# Supplementary note: residue-level edits to a three-helix minibinder on a mycothiol-dependent isomerase domain

## The covered surface

The surface covered by the binder is mostly helical, with one short loop crossing it. It belongs to the target, the mycothiol-dependent maleylpyruvate isomerase metal-binding domain-containing protein from Cellulomonas. Structures and binding effects alike are computed; plausible as they are, none has been measured.

Target sequence: MAARTDRTTDATIKSHLLLARRAQAYFARQLRTLPDDELRTASAVDGWSRGRLVAHVALHARSLTRLTEWAATGIYVPLWTTSVERDELEAYTATLPAQALRNLADHSAIHLDVEWRDLPPAAWELRLREGDGSVRTASESVPERARLLWRAALGLANGGRRSDVPDALREAVFSS

Starting binder sequence: MTREEARKEMKEVLRQNARELKEYAEKGGDMSEEELKKAFKFMYEQNDLFHYYLSEEDYEEIKEEVFNE

A model of the two together, with the target as the first chain:
Amino acid sequence: MAARTDRTTDATIKSHLLLARRAQAYFARQLRTLPDDELRTASAVDGWSRGRLVAHVALHARSLTRLTEWAATGIYVPLWTTSVERDELEAYTATLPAQALRNLADHSAIHLDVEWRDLPPAAWELRLREGDGSVRTASESVPERARLLWRAALGLANGGRRSDVPDALREAVFSS
Amino acid sequence: MTREEARKEMKEVLRQNARELKEYAEKGGDMSEEELKKAFKFMYEQNDLFHYYLSEEDYEEIKEEVFNE
């Protein structure tokens, strides 16, 4: 994924975007070398197949795209309202044939990146209240994505190394 | 890349994904025709770039091409 000119000039947001984009590249490399038939095999995440893990990564990107669009437009179109719905959607998504699942993971990441690139500077810190009452900002979602991608790259169990995790992210990635 | 070039690329991806799904069903996947079309619709709906670049007409064209040939 090639770097593009972001509209934000905030140094902290830019630093976090770089971490998330590098994490995406790392995850993508680990996924690219995974054979298609291994998507049905167990990941290092207990109870999940590698395909379920890929679905989790893809749907997370889609959910952050919806959050980012909400920040930009004021319009919220959530993918799920409960954790049960999220889990069911992830499980069904994991049953997609291999190429479709890979395309989804790739395209959802590209879409999120475009949304981040294009987000107006003023929108990054808007406070967004989710259905459960929690409040988030678009800026907070970037480190969240980076952490998830590193955990997923290690969880794929396909060559990811704990020593490759950037120092800035180690506490977030390895703490429980 | 122009918007039209991206549309053509996404349409080919959708066609390939549809053919992959059809091959899965033909090789002993446990899917009725109705289940197969639902799975294709689900696949289309989950990938937001399909919606961003493709029209409803593009979707219907691929659906007819792959599942009614």

On the target, Leu96 and Pro97 form the loop. Leu89, Tyr92, Thr93 and Thr95 lie before it, and the stretch from Ala98 to His111 follows it. Arg62, on another helix, borders the site. The surface is therefore mixed: greasy around Leu89 and Leu96, aromatic at Tyr92, polar at Asn103, and lined with histidines at His107 and His111.

The 69-residue binder meets this surface with three helices. Met10, Asn17, Glu20 and Leu21 reach it from the first, Phe42, Met43 and Gln46 from the second, and Asp48 and Leu49 from the start of the third. Glu20 hydrogen-bonds to the target's backbone at Ala98, Gln99 and Ala100. Each mutant below is compared with the working design, meaning the best binder up to that point.

## The Tyr92 patch and the Arg62 corner

The first mutant carries F42M. In the starting design, the binder's Phe42 sits on the second helix and packs against the target's Leu89, Tyr92, Thr93 and Leu96. F42M is predicted to render the binder far less sticky toward the target, so the starting design remains the working design. The model finds no placement it trusts, and no new contacts can be read. Methionine is nonpolar too, but it has no aromatic ring to set against Tyr92, which may be part of the problem.

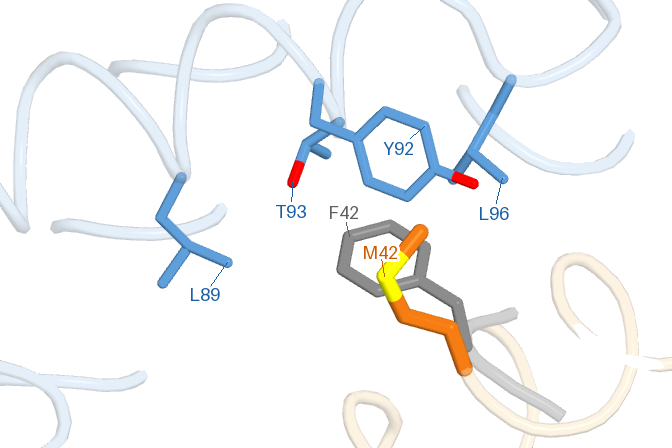
The F42M variant laid onto the earlier design's pose, with the old side chain in gray, the new one in orange and the target's Leu89, Tyr92, Thr93 and Leu96 in blue. Throughout, dashed lines are the polar contacts of just the one model drawn; the discussion ignores those that don't recur across predictions.

The next mutant combines N17S and D48Y. The binder's Asn17, on the first helix, packs on the target's Ala100 and hydrogen-bonds to Asn103. Asp48, at the start of the third helix, forms salt bridges with Arg62 and Arg66 and touches His111. In terms of predicted binding, the pair is a long step backward from the working design, which stays as it was. With no trusted pose, the replacement contacts are unknown. Serine is shorter than asparagine and may not reach Asn103, but the two edits cannot be told apart.

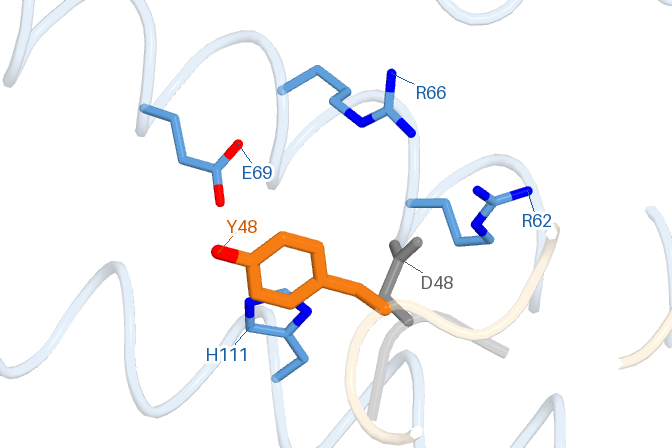
The D48Y edit laid onto the earlier design's pose, near the target's Arg62, Arg66, Glu69 and His111.

N17R and F42L come together in the next mutant. The old residues are again Asn17, at Ala100 and Asn103, and Phe42, in its patch around Tyr92. If we introduce this pair, what we should expect to see is much looser binding, and the working design is kept. Once more the prediction offers no dependable placement. Arginine is much larger than asparagine and brings a charge, while leucine lacks phenylalanine's ring; either change could contribute.

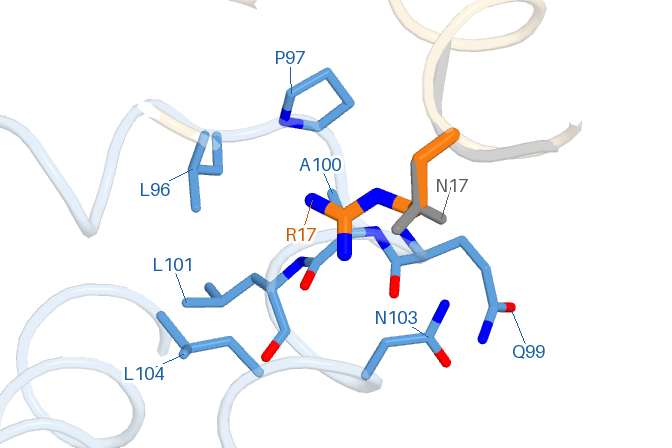
The N17R edit laid onto the earlier design's pose, near the target's Leu96, Pro97, Gln99, Ala100, Leu101, Asn103 and Leu104.

Another mutant joins L21I to D48I. The binder's Leu21, on the first helix, packs on the target's Pro97, and Asp48 still holds its salt bridges to Arg62 and Arg66. The pair is predicted to leave the binder far less sticky toward the target, and it is not carried forward. No reliable contacts emerge for either isoleucine. L21I is a mild change in size and polarity, and the contacts do not explain so large a drop.

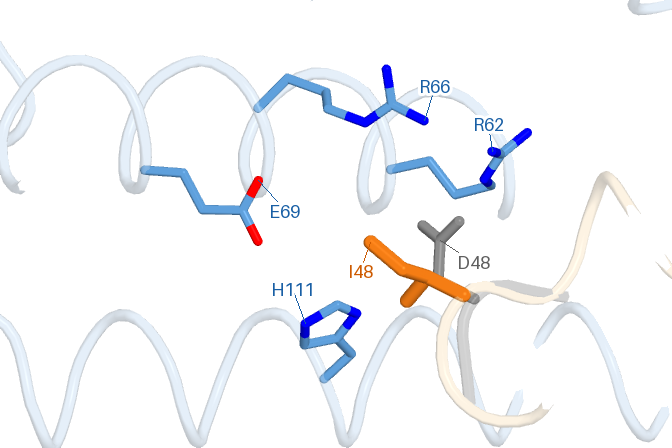
The D48I edit laid onto the earlier design's pose, near the target's Arg62, Arg66, Glu69 and His111.

## The histidine face

D48P stands alone in its mutant. It replaces the same Asp48, with its salt bridges to Arg62 and Arg66 and its contact with His111. In terms of predicted binding, D48P is an improvement over the working design, and it is carried forward. Pro48 now packs on the target's His107, Ser108 and His111, and the neighboring Asn47 gains contact with Leu104. In exchange, Val13 loses its packing on Asn103 and Leu49 its packing on His111. A likely reason is that proline's compact, nonpolar ring suits this face well enough to make up for the lost charge pairing.

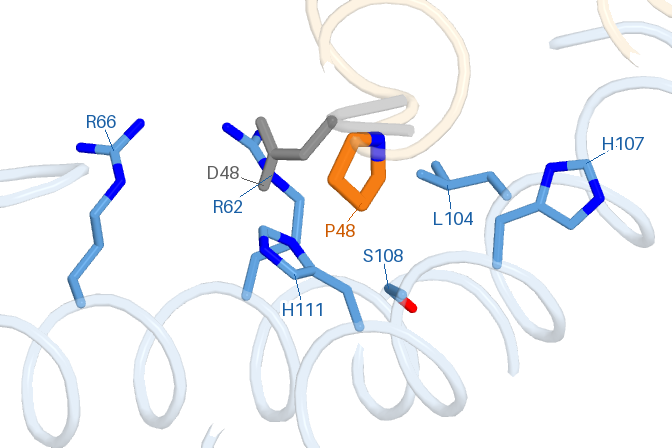
The D48P edit, with the target's Arg62, Arg66, Leu104, His107, Ser108 and His111.

M10R and L49E are introduced together. In the working design, the binder's Met10 packs on the target's His107, and Leu49 packs on His107 and Ile110. If we introduce both edits, the expected result is much looser binding, so the working design does not change. The model gives no pose worth reading. Both edits put a charge where a nonpolar side chain had been, which probably suits Ile110 poorly, though the share of each is unknown.

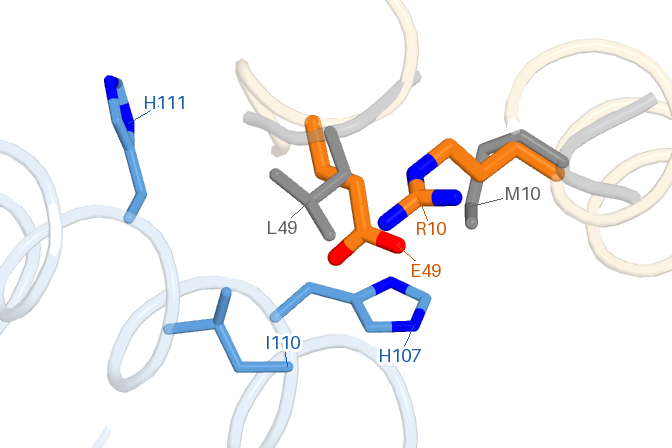
The L49E and M10R edits laid onto the earlier design's pose, near the target's His107, Ile110 and His111.

The same two positions change in the mutant with M10S and L49Y. The old contacts are those just described: Met10 on His107, and Leu49 on His107 and Ile110. This pair, too, is predicted to make the binder far less sticky toward the target, and it is set aside. Here the contacts can be read. Ser10 keeps no lasting hold on the target, Tyr49 packs on His107 but not Ile110, and the binder's Tyr52 picks up His111. Serine is probably too small to replace methionine, but the effect of L49Y is not separated from it.

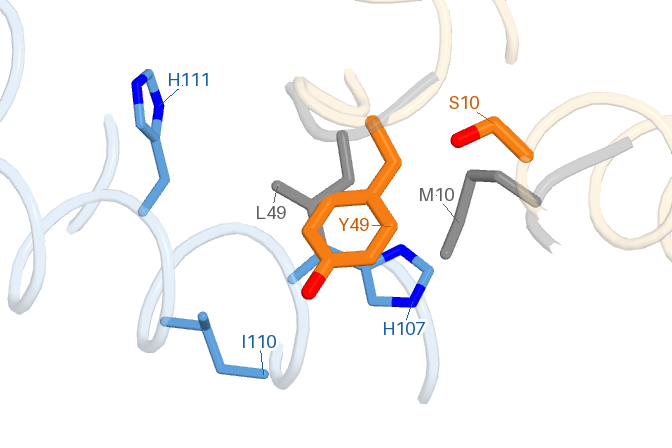
The L49Y and M10S edits, with the target's His107, Ile110 and His111.

## Around Tyr92 and along the first two helices

A39K is paired with E69L in the next mutant. The binder's Ala39, on the second helix, only grazes the target's Tyr92, while Glu69, at the chain's end, has no lasting contact. In terms of predicted binding, the pair is an improvement over the working design and becomes part of it. Lys39 packs on Tyr92 and hydrogen-bonds to both the backbone and the side chain of Thr95; Leu69 still touches nothing. The contacts point to lysine's longer, polar-tipped chain as the likely source, although E69L was never tested apart from it.

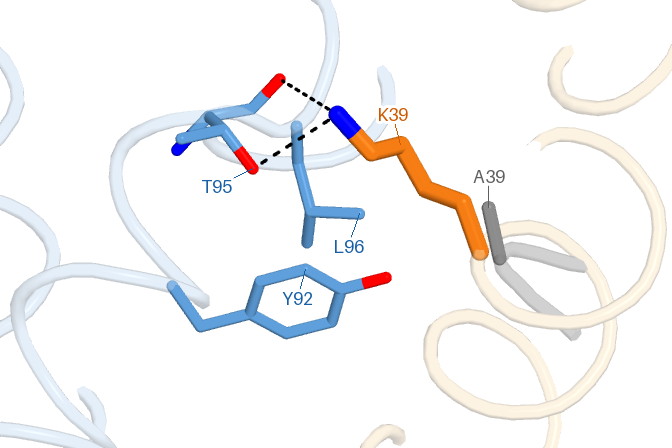
The A39K edit, with the target's Tyr92, Thr95 and Leu96.

V13K changes a first-helix residue of the binder. Val13 makes only light contact with the target's Asn103 and His107. If we introduce V13K, we should expect steady binding, about the same as before, and the working design is retained. Lys13 touches the same two residues just as lightly. Elsewhere, the binder's Glu35 hydrogen-bonds to Tyr92 and Lys38 packs on it, while Glu20 comes near the target's Asp36, which has the same charge. A position with so little contact probably has little to lose.

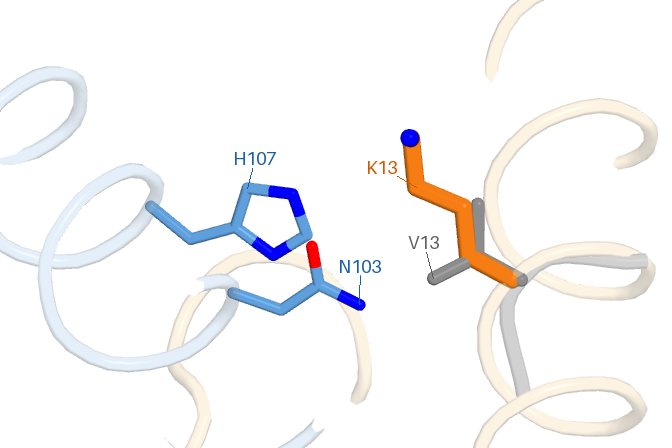
The V13K edit, with the target's Asn103 and His107.

K38M and F42I share the next mutant. The binder's Lys38 brushes the target's Tyr92, and Phe42 covers Leu89, Tyr92, Thr93 and Leu96. The pair is predicted to render the binder less sticky toward the target, a plain loss, and the working design stands. Met38 brushes Tyr92 much as lysine did, whereas Ile42 keeps only Tyr92 of the four residues. Isoleucine is smaller and has no ring, which may explain the lost coverage, though K38M cannot be fully excluded.

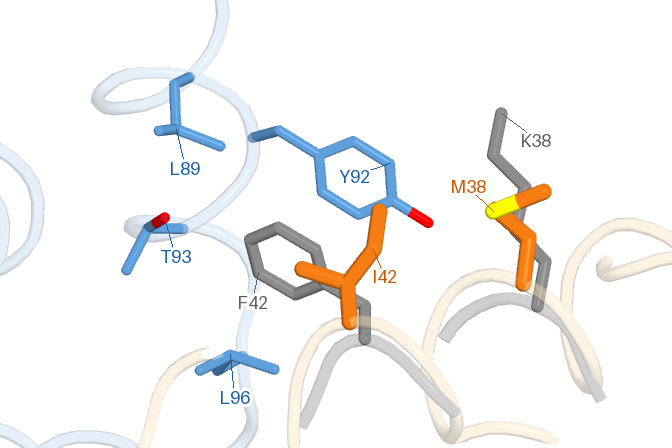
The F42I and K38M edits, with the target's Leu89, Tyr92, Thr93 and Leu96.

## From Arg62 across to Leu96

Q46D and P48N form the next pair. The binder's Gln46, at the end of the second helix, hydrogen-bonds to the target's Arg62 through both its backbone and its side chain. Pro48 packs on His107, Ser108 and His111. In terms of predicted binding, the pair is a long step backward from the working design, which is kept. No confident placement is available for either new residue. Aspartate is shorter than glutamine, and asparagine is more polar than proline; either difference might matter.

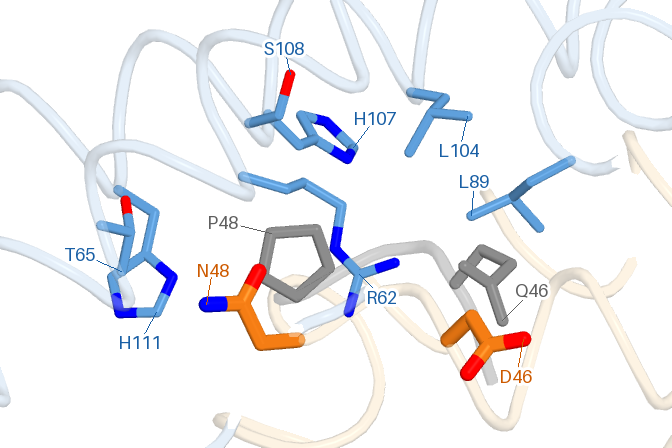
The P48N and Q46D edits laid onto the earlier design's pose, near the target's Arg62, Thr65, Leu89, Leu104, His107, Ser108 and His111.

L21A comes with F42W. Leu21 packs on the target's Pro97, and Phe42 fills the patch around Tyr92. If we introduce the two together, the prediction is much looser binding, and neither is carried forward. The model does not commit to a pose. Size is a reasonable suspect, since alanine is smaller than leucine and tryptophan larger than phenylalanine, but the pair does not show which one matters.

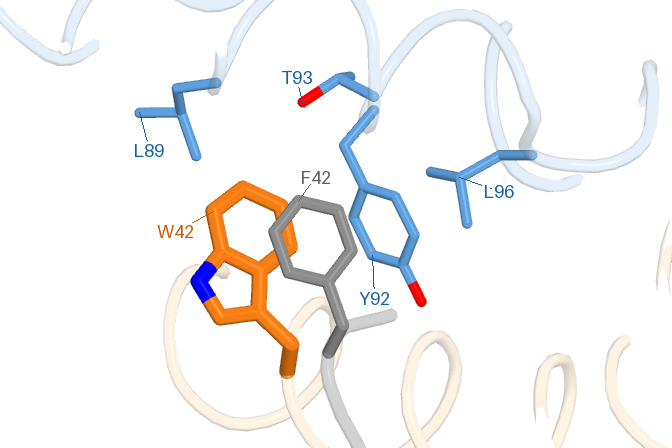
The F42W edit laid onto the earlier design's pose, near the target's Leu89, Tyr92, Thr93 and Leu96.

K37L is a single edit on the second helix. The binder's Lys37 has no lasting contact with the target. K37L is predicted to leave the binder about as sticky toward the target as before, so the working design does not change. Leu37 makes no lasting contact either, which fits the flat result.

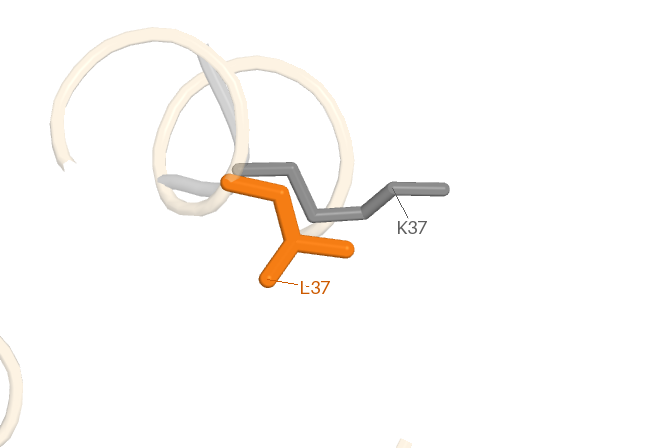
The K37L edit, with no target residue close enough to be drawn.

Q46M and L49F are made together. Gln46 holds the target's Arg62 through backbone and side chain, and Leu49 packs on His107. In terms of predicted binding, the pair is neither a clear gain nor a clear loss relative to the working design, which is retained. Met46 keeps the backbone hydrogen bond but not the side-chain one. Phe49 packs on both His107 and Ile110, and Pro48 now touches Arg62. The added nonpolar contact may offset the lost hydrogen bond.

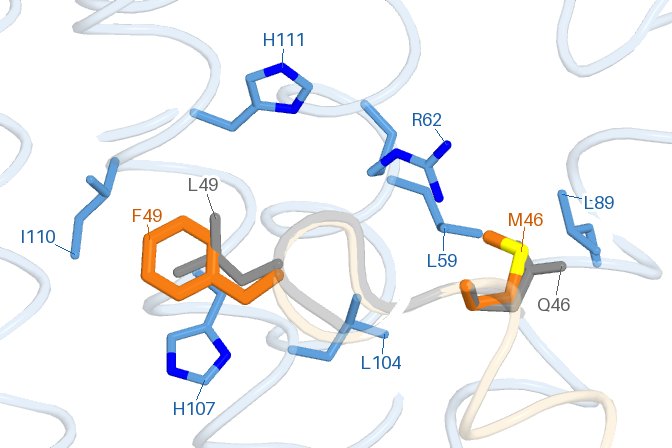
The Q46M and L49F edits, with the target's Leu59, Arg62, Leu89, Leu104, His107, Ile110 and His111.

F42H is accompanied by H51Q. Phe42 has its usual four partners, Leu89, Tyr92, Thr93 and Leu96, while the binder's His51, on the third helix, has no lasting contact with the target. If we introduce this pair, we should expect tighter binding, and both edits enter the working design. His42 packs on Tyr92 and Leu96 and hydrogen-bonds to Thr93; Gln51 remains out of contact. Glu35 now packs on and hydrogen-bonds to Tyr92, and Lys38 packs there too. Histidine probably helps by keeping an aromatic ring while adding polarity, though H51Q is not isolated.

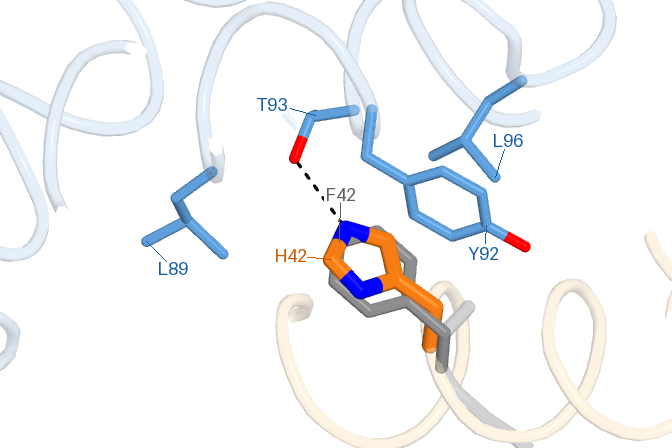
The F42H edit, with the target's Leu89, Tyr92, Thr93 and Leu96.

Q46L and N47F alter neighboring residues. Gln46 hydrogen-bonds to the target's Arg62 and packs on Leu104. Asn47, in the loop after the second helix, packs on Leu104 and His107 and hydrogen-bonds to His107. The pair is predicted to render the binder far less sticky toward the target, and the working design stays as it was. No trusted pose shows where the new side chains go. Neither leucine nor phenylalanine has a side chain that can hydrogen-bond, so losing Asn47's bond to His107 may contribute, but the edits are not separated.

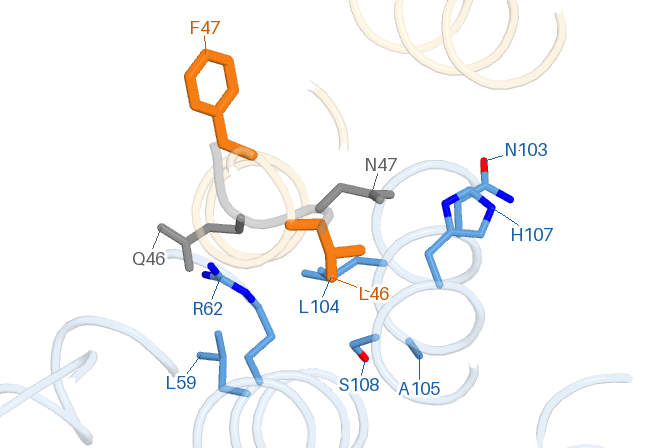
The N47F and Q46L edits laid onto the earlier design's pose, near the target's Leu59, Arg62, Asn103, Leu104, Ala105, His107 and Ser108.

## The complete interface

The overall best is the working design carrying D48P, A39K, E69L, F42H and H51Q. It is predicted to bind far better than the starting design, with a confidently modelled interface.

Final binder sequence: MTREEARKEMKEVLRQNARELKEYAEKGGDMSEEELKKKFKHMYEQNPLFQYYLSEEDYEEIKEEVFNL

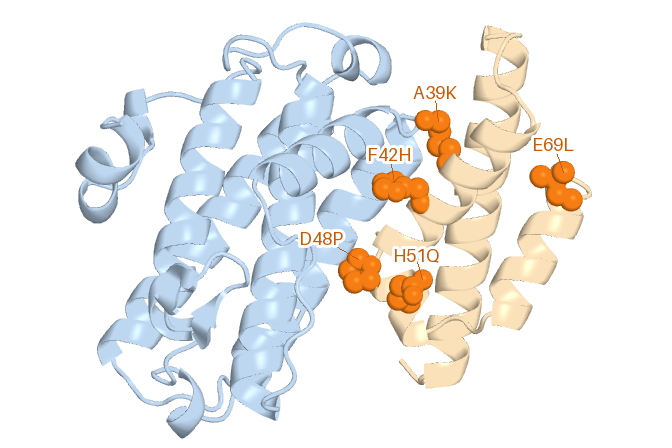
The whole final complex, with the target in pale blue, the binder in pale orange and the side chains that differ from the start as orange spheres.

## What this target wants from a binder

The predictions favor a binder that matches the mixed character of this surface. At position 42, facing Tyr92, they favor an aromatic ring of moderate size, and histidine, which also bonds to Thr93, does best. Methionine alone costs a great deal there; leucine, isoleucine and tryptophan also fare badly, but always beside another edit. At position 39, a long side chain that can hydrogen-bond to Thr95 looks favorable.

Against the histidine face, proline at 48 is the clearest single gain, even though it gives up the salt bridges to Arg62 and Arg66. Positions 10 and 49 appear to want nonpolar side chains of some size: charge at both, or serine with tyrosine, goes with large losses, while phenylalanine at 49 is tolerated beside Q46M.

Asn17, Leu21 and Asn47 are best left alone on present evidence, although their replacements were tested only in pairs. At position 46, the backbone bond to Arg62 survives a change to methionine, while aspartate and leucine appear only in pairs that do poorly. Positions 13 and 37 carry little of the interface and tolerate the changes tried. The main things to avoid are putting charge in place of greasy contacts at the histidines, and giving up the ring that faces Tyr92.